# Minibinder substitutions against ribosomal protein uS5

The target is the bacterial small ribosomal subunit protein uS5.

Target sequence: MKYQKTEKKEFEEKVIEISRISRTVKGGRRIRFRALVVIGNRNGKAGYGVAKSTEVVDAISKAINQAKKKMLTIQLNEHKSISREIKVKYASAQVILKPATTGTSLVAGGPVRSVVEAFGINNIISKNIGSANKINIVKAVFLALKRLS

Starting binder sequence: DEQEERNERDFRELARNIGELVRDAVTNPDYTLVQFLRNVVALPKQMNPAVLERIMEYLGAEKDKVNEKARHLMILSIILAQEVKERKQ

This is the structural model for those sequences.
Amino acid sequence: MKYQKTEKKEFEEKVIEISRISRTVKGGRRIRFRALVVIGNRNGKAGYGVAKSTEVVDAISKAINQAKKKMLTIQLNEHKSISREIKVKYASAQVILKPATTGTSLVAGGPVRSVVEAFGINNIISKNIGSANKINIVKAVFLALKRLS
Amino acid sequence: DEQEERNERDFRELARNIGELVRDAVTNPDYTLVQFLRNVVALPKQMNPAVLERIMEYLGAEKDKVNEKARHLMILSIILAQEVKERKQ
């Protein structure tokens, strides 16, 4: 008998949004679900995924697999925050991220909070301007963090 | 009447089963989200969205308040219940 590493969940998983997509097709209405998921290790590595399926669980599973294939790694500063202020736009969504020191905690709403938490960012201030589309907001946050890394 | 008593038994049994699943998922760091969701779908009682919504409200009010992960899992369980309801209609 020898010591073996037990298999562990590599990333924390969070579903940001499940959307119903209803399409009128020949023969009636067809319903699909779209899942927006973020995964991360709370230590500078995270990814997101968007997938559709006729079943919610399958949409979530597909989105998680997409996120695993496109992970972003960033360097956190000593305050578990970003290095400088940044403003990005993705489609009609604008996101402003500001660094903060330890003790400020997260001043972030909804989807932004989910993404920065997945990266292990504990001290950040954010503001969303324009679109409330959660997918575009997540894409904007990832774009901002990629530009800072 | 007899329907109300059957509904109440189903509520208590399902609340126990979902409560155990949520607790297992929160306390076991290797328990994946997909494993949890599949276990919810596999519960032996037929998923009735109204009963499941009641269960989620009941579990959310429990004394040993679980963290954000438990709330997240309960919300996803309600979404699954709604999916089941729509398929039967």

All structures and binding outcomes described here are computational predictions, not measurements.

## The loop before helix 2, and His72

With T32G, the modelled interaction gets much weaker than in the starting design, which serves as the baseline. Binder Thr32 lies in the loop before helix 2 and only grazes target Glu13, yet the glycine mutant cannot be placed reliably on the target. So light a contact hardly explains this. Glycine may loosen a loop whose neighboring residues, Tyr31 and Leu33, make backbone hydrogen bonds to target Lys9 and Glu13.

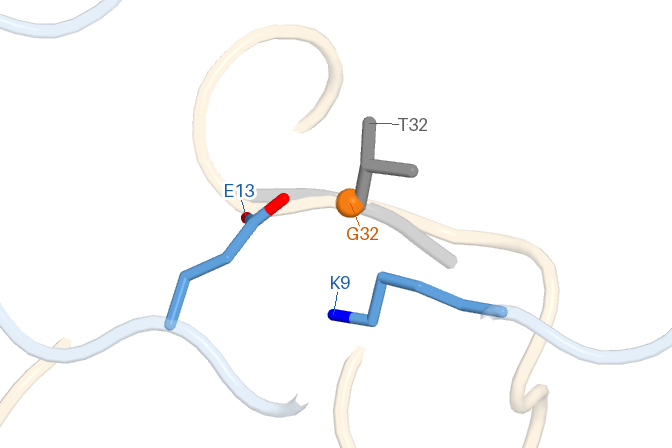
T32G near target Lys9 and Glu13, with the old side chain in gray, the new one in orange and target residues in blue. Throughout, dashed lines are the polar contacts of just the one model drawn; the text follows the consensus of the predictions, so the two can differ.

The double mutant T32S/H72D is far inferior by the score. In the baseline, binder His72 on helix 4 rests against target Lys14 and Val15 and hydrogen-bonds to the Val15 backbone. Aspartate replaces its ring with a short, charged group, while serine removes the methyl of Thr32. No dependable binding mode emerges, and this mutant alone cannot show which substitution is responsible.

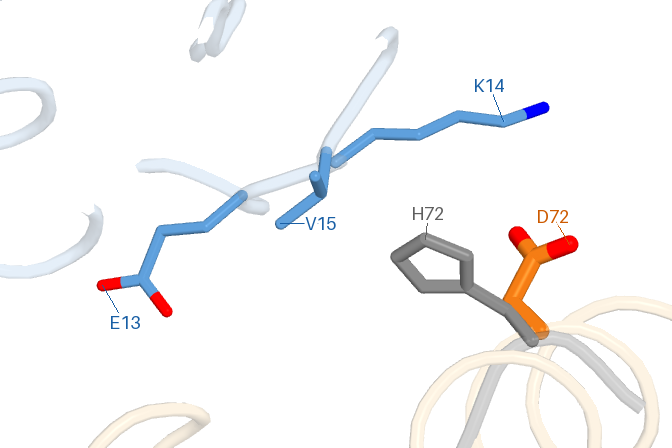
H72D beside target Glu13, Lys14 and Val15.

P29Y makes the modelled interaction much weaker. Binder Pro29, earlier in the same loop, just brushes target Lys9, and with tyrosine there the binder's position becomes uncertain. Proline restricts the backbone, so its value may lie in shaping the loop, although the bulk of tyrosine could also be hard to accommodate.

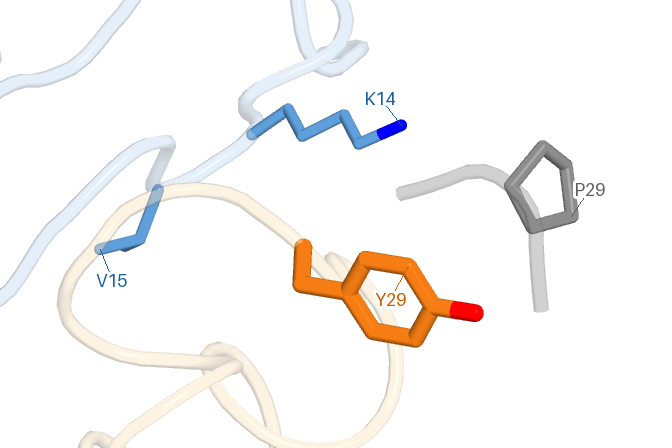
P29Y laid onto the baseline pose, with target Lys14 and Val15.

By the score, H72T falls far below the baseline. The complex is no longer predicted with confidence. Threonine can form hydrogen bonds, but it is short and branches close to the backbone. It probably cannot reach the backbone of target Val15 or cover Lys14 and Val15 as the histidine ring does.

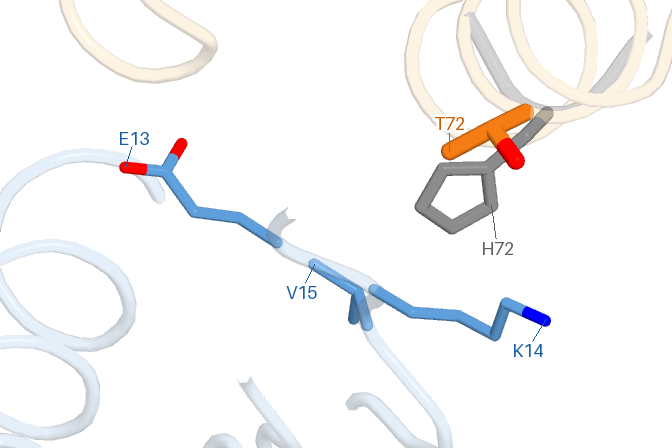
H72T next to target Glu13, Lys14 and Val15.

## Helices 2 and 4 and the adjoining loop

For E83D/E86S, the modelled interaction gets weaker. Binder Glu83, on helix 4, packs against target Phe33 and Val56 and hydrogen-bonds to the Val56 backbone. Aspartate, shorter by a methylene, keeps the packing but loses the hydrogen bond. Serine at 86 gives up the salt bridge from Glu86 to target Arg20, leaving only a faint contact. Binder Ile79 and Leu80 also lose their packing against Val56. The long glutamates may help seat this end of the helix, though their contributions cannot be separated here.

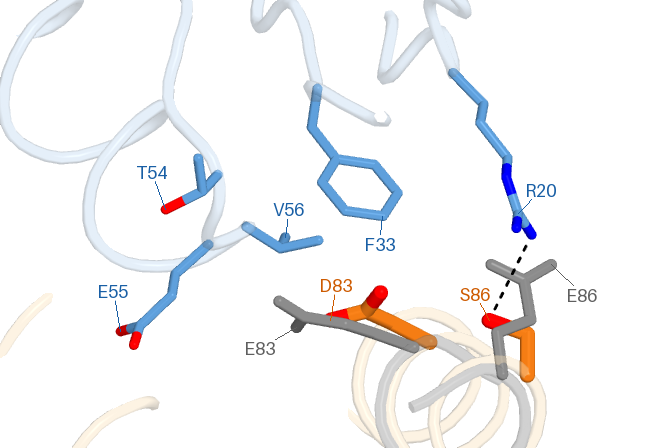
E83D/E86S with target Arg20, Phe33, Thr54, Glu55 and Val56.

T32S on its own is far inferior by the score. The binder's light contact with target Glu13 gives way to an uncertain pose, even though serine retains the hydroxyl. Since glycine and serine both lack threonine's branching, a plausible inference is that the branched side chain steadies the loop. This substitution alone would be enough to account for the T32S/H72D result.

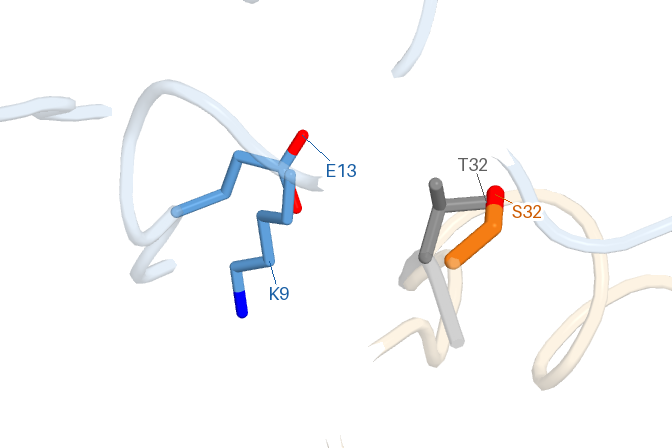
T32S near target Lys9 and Glu13.

The modelled interaction gets much weaker with L33W/E86D. Binder Leu33, at the start of helix 2, lies against target Glu13 and bonds to it through the backbone. Tryptophan may be too large to preserve that close approach, and aspartate at 86 has less reach toward target Arg20 than glutamate does. The mutant has no reliable placement, and either substitution could be the cause.

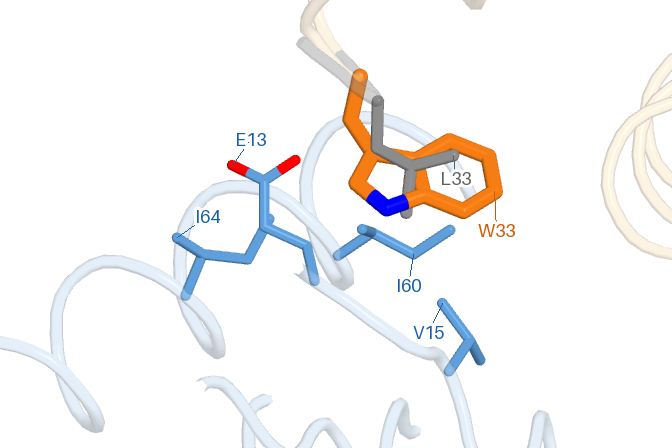
L33W laid onto the baseline pose, with target Glu13, Val15, Ile60 and Ile64.

L80E/R87T is also far inferior by the score. In the baseline, binder Leu80 covers target Val56 and Val57, while Arg87, near the end of helix 4, hydrogen-bonds to the backbone of target Thr54 and forms a salt bridge with Glu55. The mutant's binding mode is unresolved. A carboxylate against the valines is likely to be costly, and threonine cannot replace arginine's charge or reach, but neither effect is isolated.

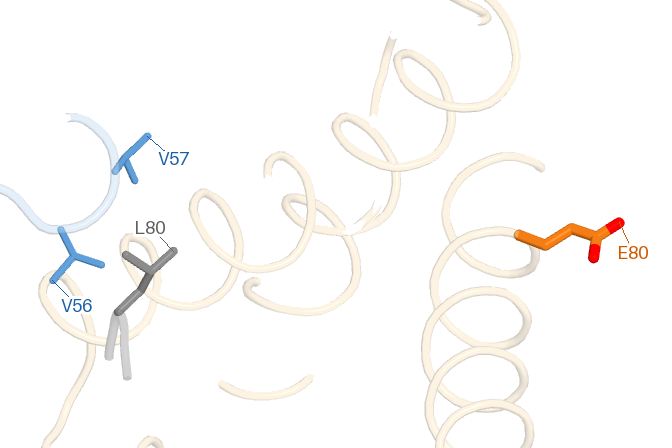
L80E laid onto the baseline pose, with target Val56 and Val57.

With L80M, the modelled interaction is much weaker than the baseline's. Methionine keeps binder position 80 nonpolar, yet the packing against target Val56 and Val57 is replaced by an uncertain pose. Hydrophobicity alone appears insufficient. Leucine's compact, branched shape may fit the valines better than a flexible, unbranched chain.

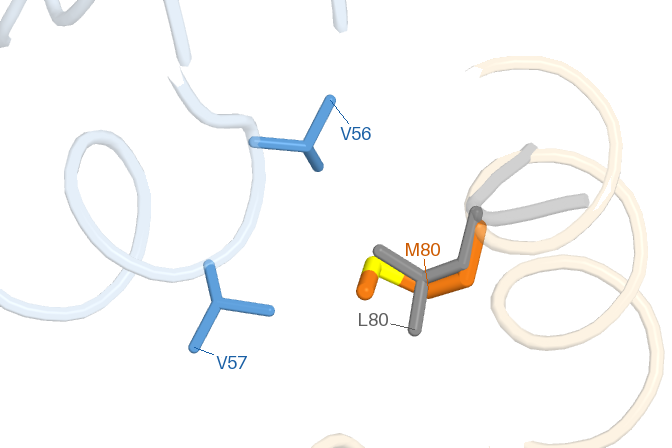
L80M beside target Val56 and Val57.

The score puts L37I/E86Q far below the baseline. Binder Leu37, on helix 2, sits against target Val57 and Ile60. Isoleucine has the same volume but branches nearer the backbone, which could disturb both that fit and the helix. Glutamine at 86 keeps glutamate's length but lacks the charge that pairs with target Arg20. No trustworthy complex results, and the loss cannot be assigned to one position.

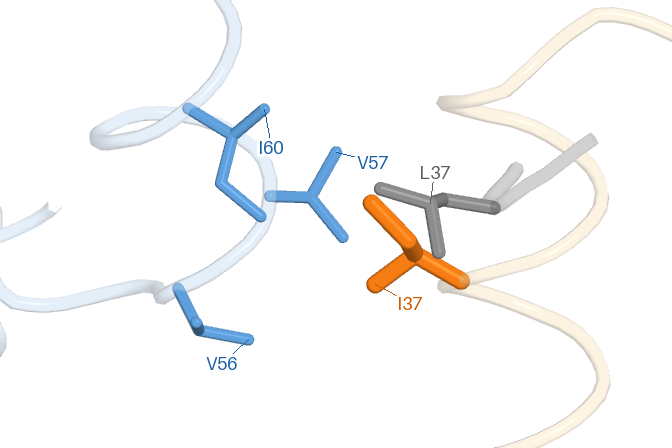
L37I with target Val56, Val57 and Ile60.

R87H leaves the modelled interaction much weaker. Binder Arg87 reaches the backbone of target Thr54 and the carboxylate of Glu55, whereas the histidine mutant has no well-defined position on the target. Histidine is shorter and mostly neutral, so a long, positively charged side chain may be better suited to this acidic spot.

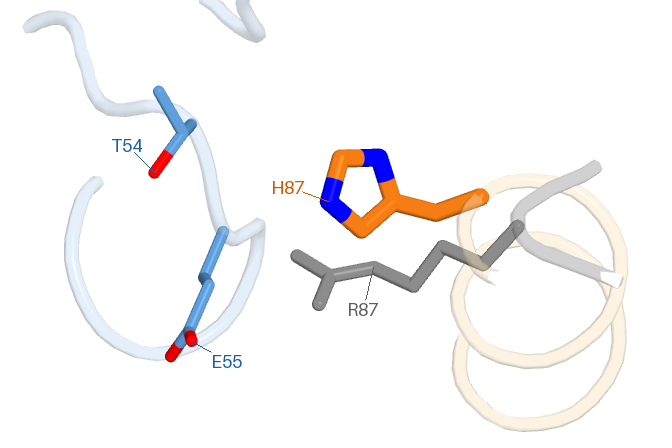
R87H laid onto the baseline pose, with target Thr54 and Glu55.

Taken alone, H72D is far inferior by the score. The prediction no longer settles on a binding mode, so each half of T32S/H72D is damaging by itself. Like threonine, aspartate lacks the ring that binder His72 lays against target Lys14 and Val15. Any attraction to the lysine apparently fails to compensate for that packing and the hydrogen bond to the Val15 backbone.

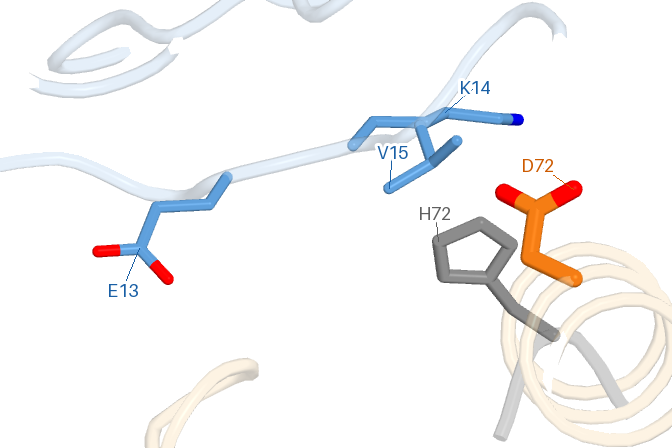
H72D near target Glu13, Lys14 and Val15.

## The binder's periphery and the Val15 site

With D1S/R87K, the modelled interaction gets stronger, and this mutant becomes the baseline. Binder position 1 has no persistent target contact as either aspartate or serine. Lys87 keeps a positive charge but only skims target Thr54 and Glu55, without arginine's hydrogen bond and salt bridge. Binder Lys65 also comes near the like-charged target Arg42. These contacts do not explain the gain, and neither substitution can take sole credit. They do show that the bonds made by Arg87 are dispensable in this sequence.

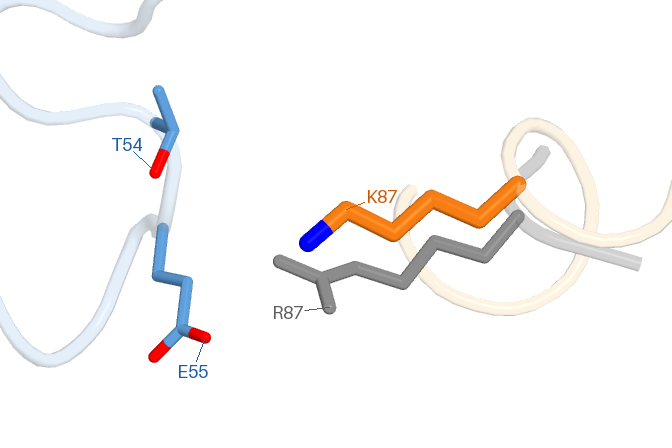
R87K beside target Thr54 and Glu55.

Added to the new baseline, D30Q is inferior by the score. Binder loop residue Asp30 now rests against target Lys5, whereas glutamine rests against Glu7. The target is rich in lysine along this stretch, so removing a negative charge may cost some general attraction. Binder Lys65 is no longer close to target Arg42, but any relief from that repulsion does not make up the difference.

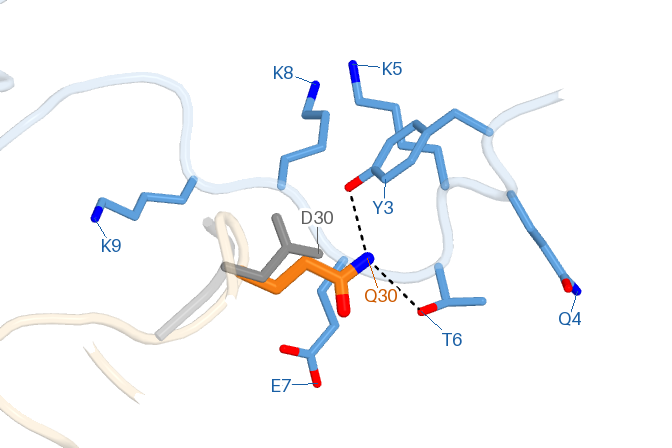
D30Q with the target segment from Tyr3 to Lys9, including Lys5 and Glu7.

N7D leaves the modelled interaction essentially unchanged, and it is not carried forward. Binder position 7 is on helix 1, and neither asparagine nor aspartate makes a lasting contact with the target. The added charge seems to matter little this far from the interface.

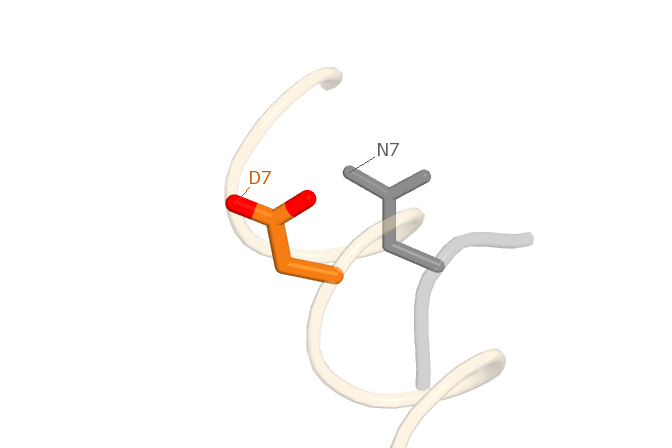
N7D, with no target residue close enough to be drawn.

For T32G/H72N, the modelled interaction gets much weaker. Binder Thr32 again has only a marginal contact with target Glu13, and His72 still holds target Lys14 and Val15, but the mutant cannot be positioned with confidence. Asparagine can mimic some of histidine's hydrogen bonding, though it offers less packing surface. Because T32G was already damaging in the starting design, this result says little about asparagine itself.

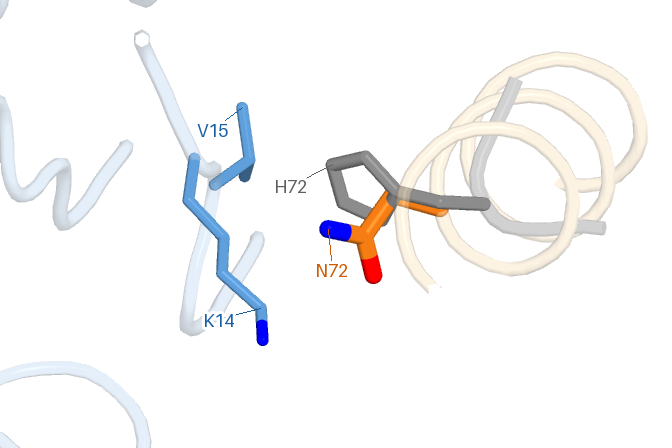
H72N next to target Lys14 and Val15.

G60S is far superior by the score and becomes the baseline, with D1S/R87K retained. Binder position 60 lies in helix 3 and has no sustained target contact before or after the substitution. The close approach of binder Lys65 to target Arg42 disappears, but that also happens with D30Q, so it is not a sufficient explanation. Serine is less flexible than glycine and may steady the binder's fold, an inference that the interface contacts cannot confirm.

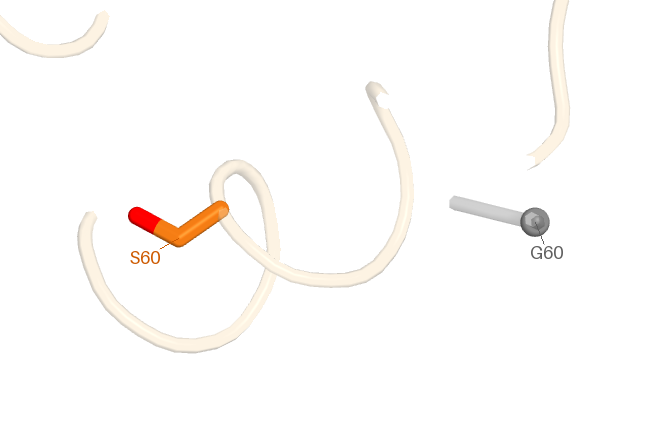
G60S, with the previous binder laid onto the new pose and no target residue close enough to be drawn.

With H72E/K87R, the modelled interaction gets much weaker, and the baseline stands. Binder Lys87, which only brushes target Glu55, reverts to the starting arginine, while glutamate replaces the histidine packed against target Lys14 and Val15. The binding mode becomes uncertain. Position 72 is the likelier cause, since arginine at 87 supports a defined complex in the starting design and other replacements of His72 fare poorly, but glutamate is not tested alone.

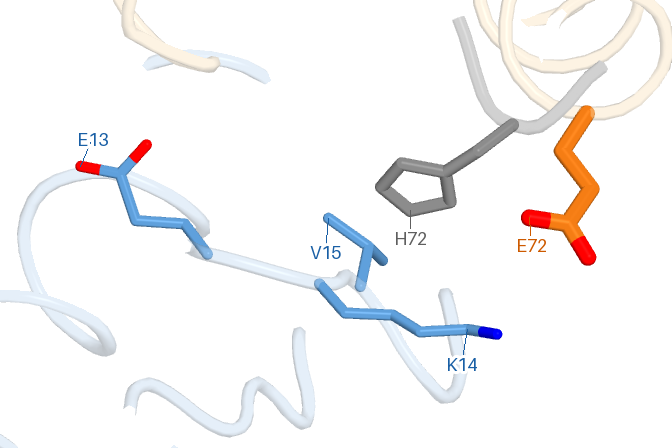
H72E with target Glu13, Lys14 and Val15.

## The interface as a whole

The best design carries D1S/G60S/R87K. It is far superior to the starting design by the score, and its interface is predicted with confidence.

Final binder sequence: SEQEERNERDFRELARNIGELVRDAVTNPDYTLVQFLRNVVALPKQMNPAVLERIMEYLSAEKDKVNEKARHLMILSIILAQEVKEKKQ

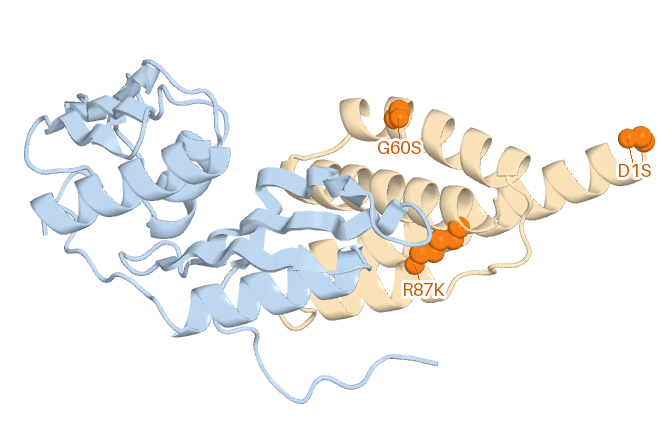
The final complex, with the target in pale blue, the binder in pale orange and the side chains that differ from the start as orange spheres.

The predictions favor keeping a nonpolar center, with binder Leu37 against target Val57 and Ile60, Leu76 against Val15, Ile79 against Ile18 and Val56, and Leu80 against Val56 and Val57. Binder Val34 adds packing against target Ser61. Shape appears to matter at position 80, where even methionine is a poor replacement, while positions 34, 76 and 79 remain untested.

Around that center, they favor histidine at binder position 72 for its packing and its hydrogen bond to the backbone of target Val15. Glutamates appear to suit position 83, which reaches the target Val56 backbone, and position 86, which pairs with target Arg20, although both are varied only in double mutants. The final model also has a salt bridge from binder Glu68 to target Lys14. Lysine serves at position 87 with little direct contact, whereas histidine there is disfavored.

In the loop, the predictions favor Pro29, an acidic Asp30 and a branched Thr32, alongside the backbone hydrogen bonds from binder Tyr31 and Leu33 to target Lys9 and Glu13. Away from the target, they favor serine over glycine at binder position 60. They argue against replacing His72 with a short or acidic residue, trimming both glutamates at 83 and 86, or treating Pro29 and Thr32 as free to change because they make so little contact.